A surface of leucines and aromatic rings, interspersed with arginine, lysine and aspartate, sets a binder two chemical tasks: it must shield greasy side chains from water, and it must leave nearby charges either solvated or paired. The largely helical site on Mpv17 from Aphanomyces posed this problem for a 94-residue minibinder that met it with two helices.

Target sequence: MRFRRPVFVRRLQSLASQTLYTSRARTWTSQYSTLLAKYPLLTKTLTSAALAGVGDIVCQLAIEDADAIDFRRLSVFTAVGGAYIAPLLHVSYGMLNRMFVGVTTTAVLQRVAVDQLVLTPAFFVSYFALMQTLSPTNVTIEDKLRQEWWPTVQANWIVWVPAQLLNFRFIRPSYQVLFSNVVSLFWNAYMSFVSHNEGATASRPHDSAARPP

Starting binder sequence: SDDDLEELKEQLRDVLGFFIPIYEEFHEGLQRLLPEIQQELAEAEAKIEADPGDEEAQEEAAELRKDIENARDLLYHLAMSIGMMQAMLAAANQ

This is the structural model for those sequences.
Amino acid sequence: MRFRRPVFVRRLQSLASQTLYTSRARTWTSQYSTLLAKYPLLTKTLTSAALAGVGDIVCQLAIEDADAIDFRRLSVFTAVGGAYIAPLLHVSYGMLNRMFVGVTTTAVLQRVAVDQLVLTPAFFVSYFALMQTLSPTNVTIEDKLRQEWWPTVQANWIVWVPAQLLNFRFIRPSYQVLFSNVVSLFWNAYMSFVSHNEGATASRPHDSAARPP
Amino acid sequence: SDDDLEELKEQLRDVLGFFIPIYEEFHEGLQRLLPEIQQELAEAEAKIEADPGDEEAQEEAAELRKDIENARDLLYHLAMSIGMMQAMLAAANQ
């Protein structure tokens, strides 16, 4: 990332912060938590779509320094975040919670191990195939997978495994979703860069964040 | 079934009722920001007119023109997103 951050991106960040702060800030976390409990799939879908959209905007404006926003790309990335990623993760976590019941250290580690060692690698195969179909770059699906799959799985482990452990060990339950959403914002910006650029993971893997929880 | 449809409508009303105001506040804030960026561009262009060799002013103006285009594109995208959510909410209220 070029490190003189554009004034416009800082203005958008300030505006986004002001919007969240002044948008009935004292009660929206409670309202969101209620909606998440009552309508988990739809709430997660809209949240993931919003975070993907913001992530792609950050990628285009701050990382790629684009002259104009590519709205087809933005729409595709947003739709994949909402319609593909969020429902898939919702089902996957439901399955893991039924397979490994409880909150003991053993049950938590079993859920994390299956999620990160089995489901996550499989997810990224399907993800890159889907994204290369909907927003193609100059390489085939096979070449995109060969170039990006393994480094992205590694980046996911480096970011999301520690983030999940910190979240569940140290973060109050009422803030765990907020913490995950903050991590997801940065991860979506990284994933947008990887999805829309050839050879992107040849850069430093430490720049990446995991998929949203 | 009719029960499934009514359940979906209730979900849409509750969830969209939460998200739409947030999008609207951001959209309104960006609408207010655009004239501020336009004024800054006018000031940078005045500096260039007074001293065409002022490279800092030329770079600033180029950046501000890019920012204005991106702000207009974001305003359009936000308006379309809000409109789509409002249409879905209106359908749910029937």

All structures were computed rather than measured, as was every verdict on whether a mutation strengthened binding, weakened it or left it alone. Each design was built from and compared with the template, meaning the best binder up to that point.

The first design, p.Phe26Leu, left predicted affinity about where it was. On the binder's first helix, Phe26 had rested against the target's Leu15, Ala16 and Thr19, whereas leucine only grazed Leu15 and Thr19. A smaller hydrophobic side chain apparently sufficed, but it offered no advantage, so phenylalanine stayed.

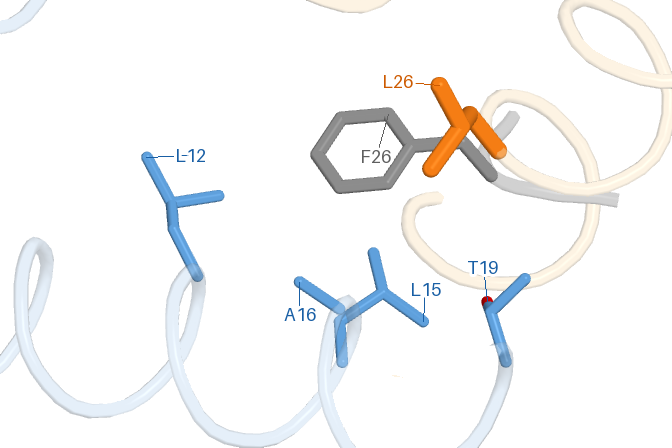
The p.Phe26Leu mutation, with the old side chain in gray, the new one in orange, and target Leu12, Leu15, Ala16 and Thr19 in blue. Dashes in these pictures mark polar contacts in a single prediction; the description keeps to bonds found in a majority of the models.

With p.His77Arg, on the second helix, predicted affinity fell sharply. Histidine had lain against the target's Phe71 and Leu74, and the arginine design could not be placed reliably on the target. A long, charged side chain may have been hard to accommodate on this nonpolar patch. The template kept His77.

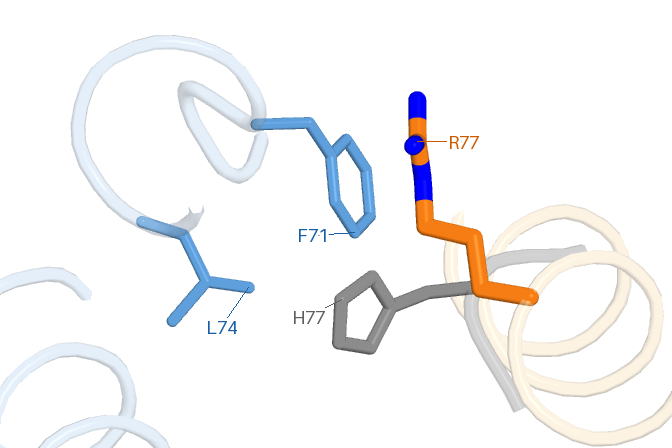
The p.His77Arg mutation beside target Phe71 and Leu74.

The neighboring mutation p.Tyr76Ala was predicted to stabilize the complex, and this design became the template. Tyrosine had made no lasting contact with the target. Alanine brushed target Phe71, and on the other helix binder Phe19 gained contact with target Thr47. Removing an unengaged ring may have let the helices settle better, a reminder that a mutation can act beyond its own contacts.

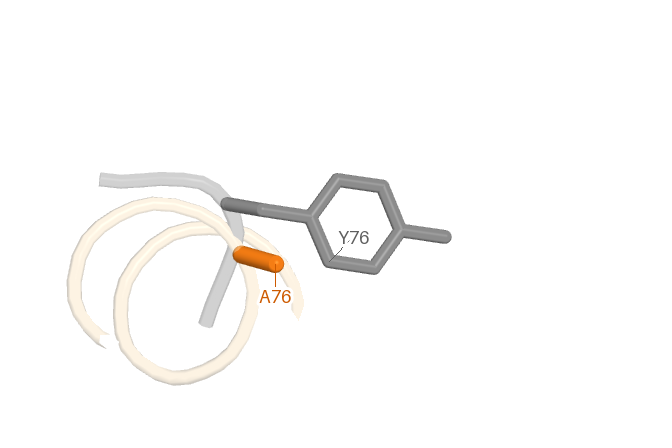
The p.Tyr76Ala mutation, with no target residue near enough to be drawn.

Combining p.Phe18Leu/p.Ala71Met made little difference to predicted affinity, and neither was kept. On the first helix, leucine met the same target residues as phenylalanine had: Trp28, Gln31, Tyr32 and Leu35. On the second, methionine took over alanine's contact with target Phe8. Some contacts shifted elsewhere, but both positions stayed hydrophobic and retained their partners, which probably explained the tolerance.

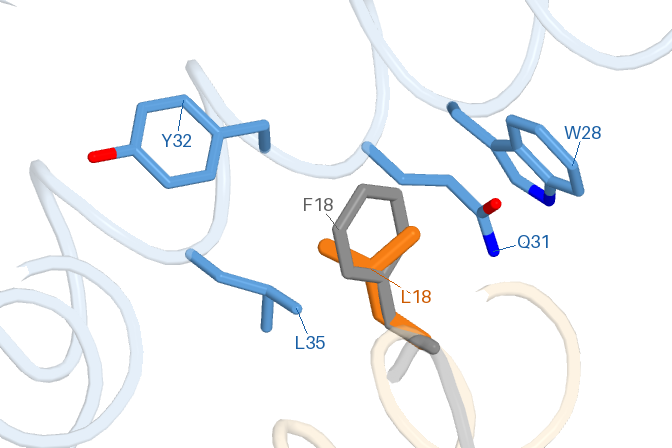
The p.Phe18Leu mutation among target Trp28, Gln31, Tyr32 and Leu35.

Predicted affinity rose with p.Glu10Tyr/p.Leu74Ile, and both mutations entered the template. Position 10, early in the first helix, exchanged a salt bridge to target Lys38 for a glancing contact with target Tyr39. Isoleucine at 74, like leucine before it, sat against the target's Leu12, Ile57 and Ile69. Elsewhere, binder Leu12 picked up target Leu42, and binder Phe26 picked up target Thr19. Isoleucine's different branching might have suited the hydrophobic cluster, but neither mutation was tested alone, so the credit could not be assigned.

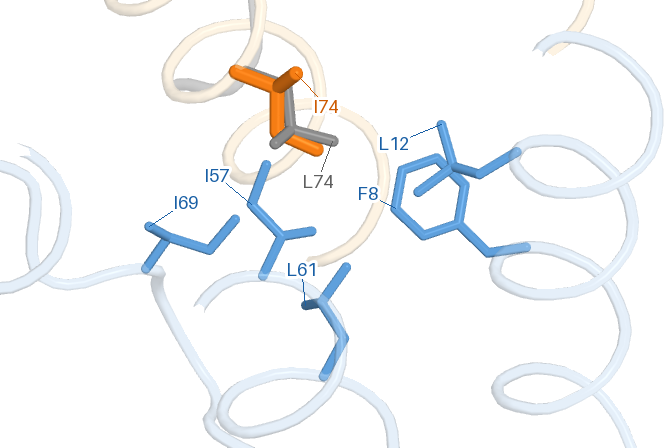
The p.Leu74Ile mutation with target Phe8, Leu12, Ile57, Leu61 and Ile69.

Next, p.Asp73Ile raised predicted affinity greatly and was carried forward. Aspartate on the second helix had touched only the target's Ile69, while isoleucine reached both Ile69 and Phe71. A carboxylate is costly to strip of water beside nonpolar groups, so a hydrocarbon was plausibly a much better match. Binder Asn70 also gained a hydrogen bond to the backbone of target Asp67, and binder His77 gained one to target Thr78. The improvement came despite some losses, including the salt bridge from binder Asp14 to target Lys38.

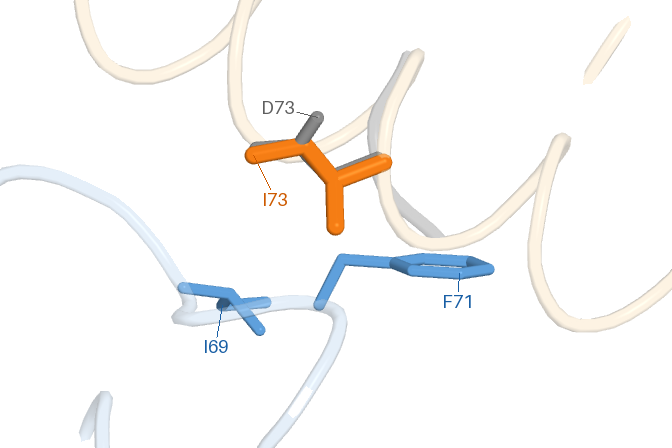
The p.Asp73Ile mutation next to target Ile69 and Phe71.

The charge reversal p.Glu63Lys was predicted neither to stabilize nor to destabilize the complex appreciably. Glutamate on the second helix had leaned against target Arg4, and lysine found no regular partner. That contact seemed to be worth little despite the opposite charges, and the template stood.

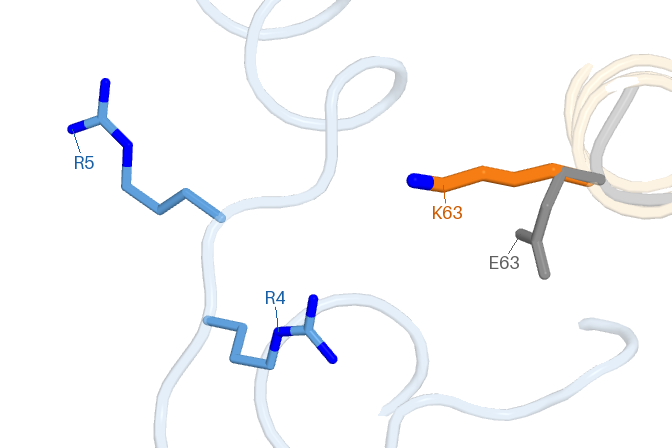
The p.Glu63Lys mutation near target Arg4 and Arg5.

For p.Tyr10Gln/p.Phe18Tyr, predicted affinity held level, so the pair was set aside. Glutamine skimmed target Tyr39 just as tyrosine had, suggesting that position 10 did not need a ring. At position 18, the added hydroxyl left the contacts with target Trp28, Gln31, Tyr32 and Leu35 intact.

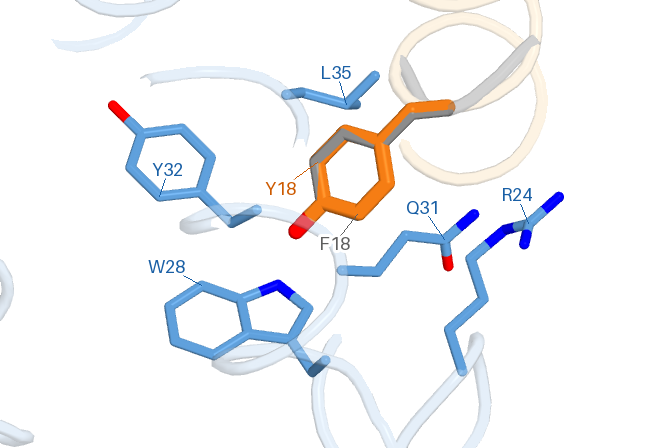
The p.Phe18Tyr mutation with target Arg24, Trp28, Gln31, Tyr32 and Leu35.

The p.Glu60Val design roughly matched the template in predicted affinity and did not replace it. Valine on the second helix reached target Arg4, where glutamate had lacked a steady partner. Touching a flexible, charged side chain probably buried too little nonpolar surface to matter.

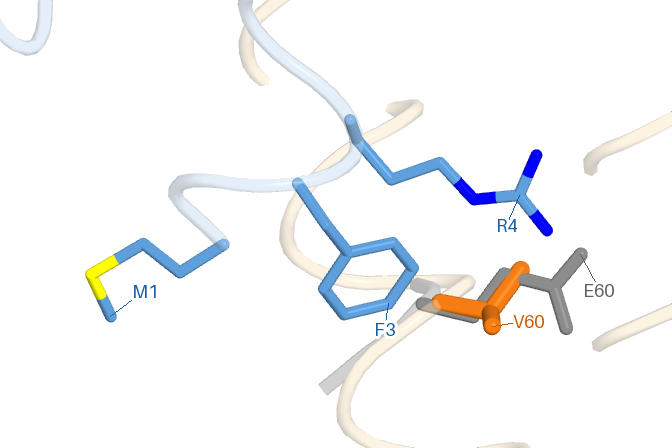
The p.Glu60Val mutation near target Met1, Phe3 and Arg4.

Back on the first helix, p.Phe26Arg was predicted to destabilize the complex severely and was discarded. Phenylalanine had covered target Leu15, Ala16 and Thr19, but with arginine no trustworthy arrangement of the two proteins emerged. Since leucine had been tolerated here, the likelier cause was the arrival of a charge on a mostly nonpolar patch, rather than loss of the ring.

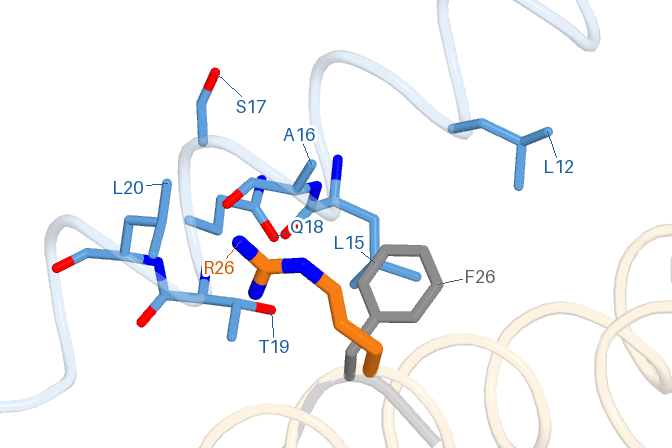
The p.Phe26Arg mutation, laid onto the template's pose, with target residues including Leu15, Ala16 and Thr19.

One position earlier, p.Glu25Tyr left predicted affinity essentially unchanged. Glutamate had simply rested on target Thr19. Tyrosine hydrogen-bonded to that residue and also reached target Arg24 and Trp28. However, binder Phe26, Leu30 and Ile74 lost their respective contacts with target Ala16, Leu15 and Leu12. Gains and losses may have cancelled, and the mutation was not kept.

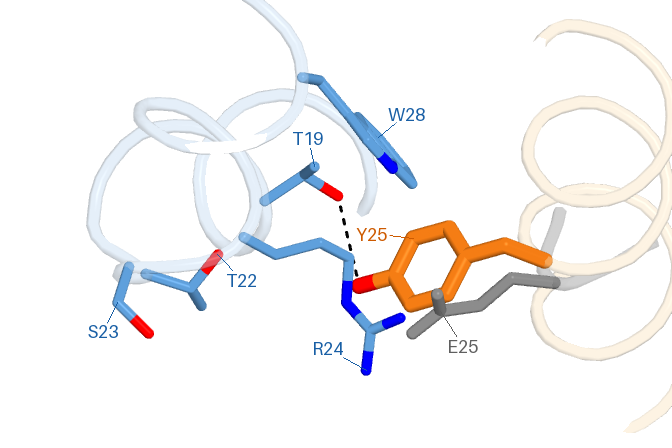
The p.Glu25Tyr mutation with target Thr19, Thr22, Ser23, Arg24 and Trp28.

Removing the same side chain through p.Glu25Gly also had no clear effect on predicted affinity. Glycine retained only a trace of glutamate's contact with target Thr19. With both a large ring and no side chain tolerated, position 25 appeared to contribute little, and glutamate remained.

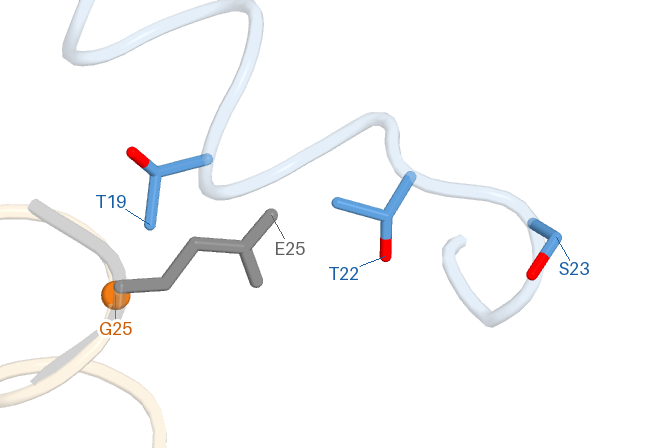
The p.Glu25Gly mutation beside target Thr19, Thr22 and Ser23.

The pair p.Glu40Asp/p.Glu56Leu was about neutral for predicted affinity and was not adopted. Aspartate, one methylene shorter, reduced the first helix's salt bridge with target Arg11 to a faint touch. Position 56, on the second helix, had no steady contact before or after. The bridge was perhaps worth little because water competes well for exposed charges.

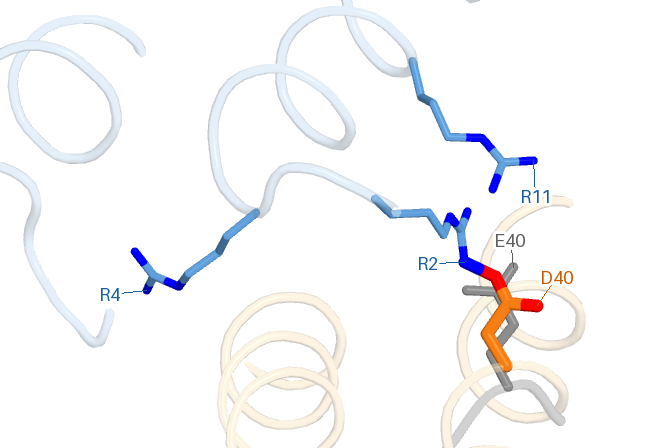
The p.Glu40Asp mutation near target Arg2, Arg4 and Arg11.

With p.Phe18Ile, predicted affinity again stayed close to the template's, and phenylalanine was retained. Isoleucine held on to target Trp28, Gln31 and Leu35 but not Tyr32. Meanwhile, binder Ile22 met target Trp28, and binder Glu25 formed a salt bridge with target Arg24. Like the leucine design, this suggested that aromaticity was optional here.

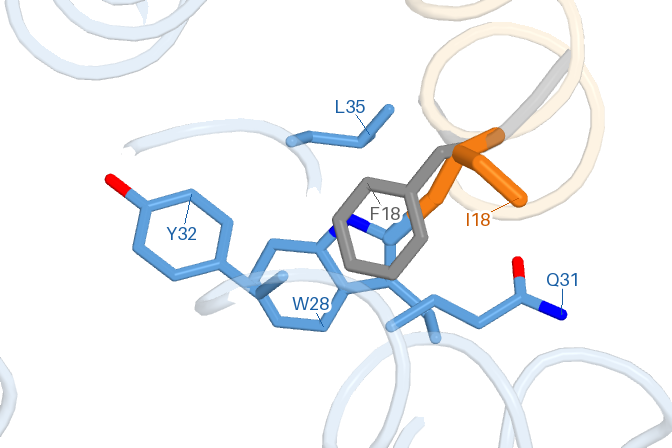
The p.Phe18Ile mutation among target Trp28, Gln31, Tyr32 and Leu35.

The design carrying p.Leu12Ile/p.Glu60Asp preserved the predicted stability of the complex without improving it. On the first helix, isoleucine made only marginal contact with target Leu42, against which leucine had nestled. Neither acid at position 60 engaged the target consistently. The looser fit seemed tolerable, and the template was unchanged.

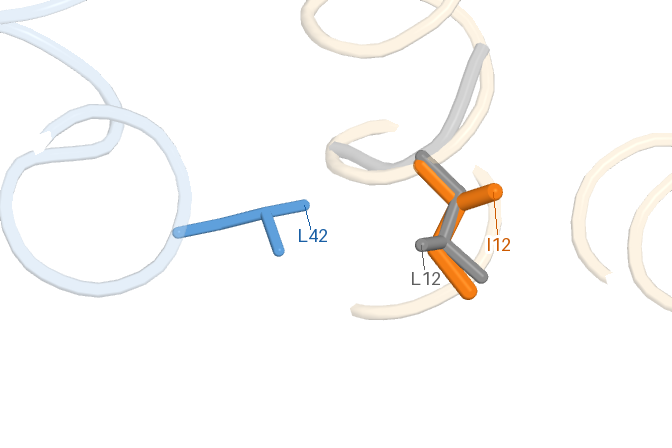
The p.Leu12Ile mutation beside target Leu42.

Replacing two acids on the second helix, p.Glu59His/p.Glu63Ser, scarcely moved predicted affinity. Binder Glu59 had formed a salt bridge with target Arg2, binder Glu63 had touched target Arg4, and neither replacement maintained a contact. These arginines near the target's amino terminus again looked dispensable as partners. Both glutamates stayed.

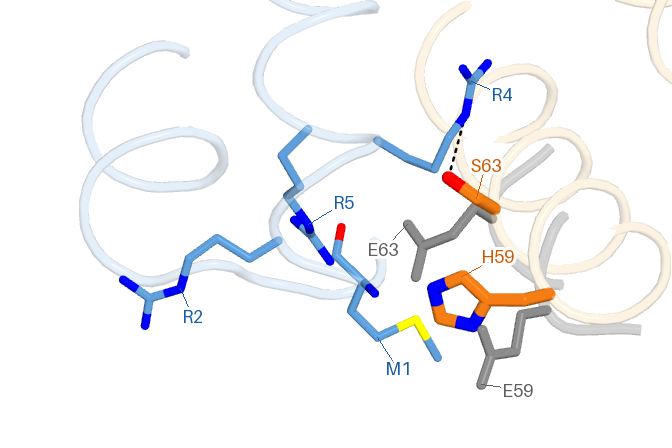
The p.Glu59His/p.Glu63Ser mutations near target Met1, Arg2, Arg4 and Arg5.

After p.Glu69Asn, predicted affinity was much the same, and the template stood. Both side chains only grazed target Ala68 from the second helix, so there was probably little interaction to gain or lose.

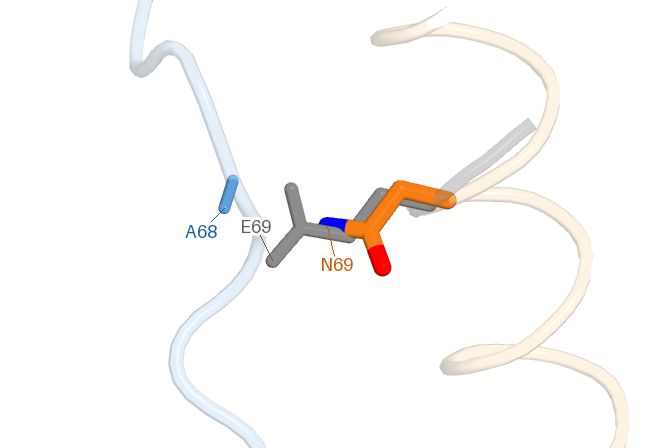
The p.Glu69Asn mutation next to target Ala68.

The p.Ala76Arg design was predicted to bind about as well as the template and was not carried forward. Arginine lay against target Phe71, as alanine did by this stage. Its tolerance argued that small size alone had not explained alanine's advantage over tyrosine. A flexible chain may have fitted where a rigid ring was awkward, although the contacts did not settle this.

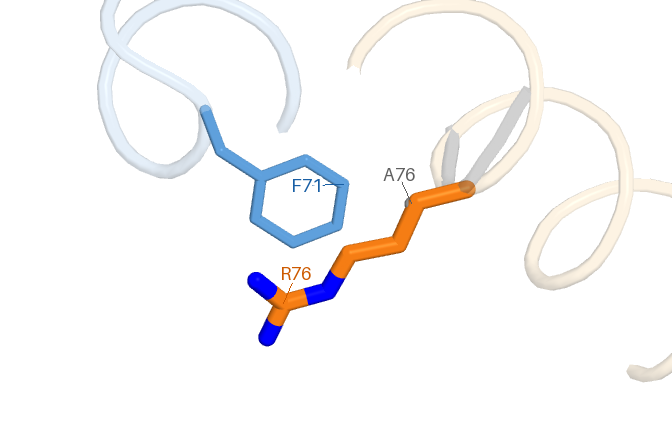
The p.Ala76Arg mutation beside target Phe71.

The best design overall carried p.Glu10Tyr/p.Asp73Ile/p.Leu74Ile/p.Tyr76Ala. Its interface was modelled with confidence, and its predicted affinity ranked far above that of the starting binder.

Final binder sequence: SDDDLEELKYQLRDVLGFFIPIYEEFHEGLQRLLPEIQQELAEAEAKIEADPGDEEAQEEAAELRKDIENARIILAHLAMSIGMMQAMLAAANQ

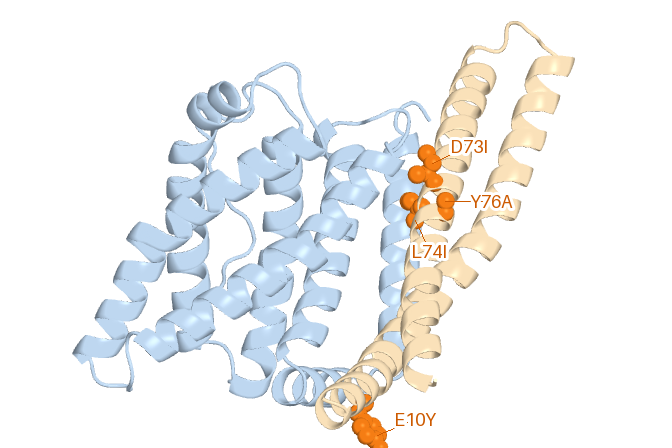
The whole final complex, with the target in pale blue, the binder in pale orange, and the side chains that differ from the start as orange spheres.

Taken together, the predictions favored hydrophobic coverage from both binder helices. On the second, they favored isoleucine over aspartate at 73, against target Ile69 and Phe71, and a branched hydrocarbon at 74, against target Leu12, Ile57 and Ile69. They also favored histidine at 77, beside target Phe71, Leu74 and Thr78, and alanine or arginine over tyrosine at 76. On the first helix, phenylalanine or leucine at 26 suited the patch around target Leu15, while either an aromatic or a sizeable aliphatic residue at 18 served against target Trp28 and Leu35. Binder positions 25, 40, 56, 59, 60, 63 and 69 accepted the changes tried without clear benefit. The main things to avoid, by these predictions, were charges facing the nonpolar patches: aspartate at 73, and arginine at 26 or 77.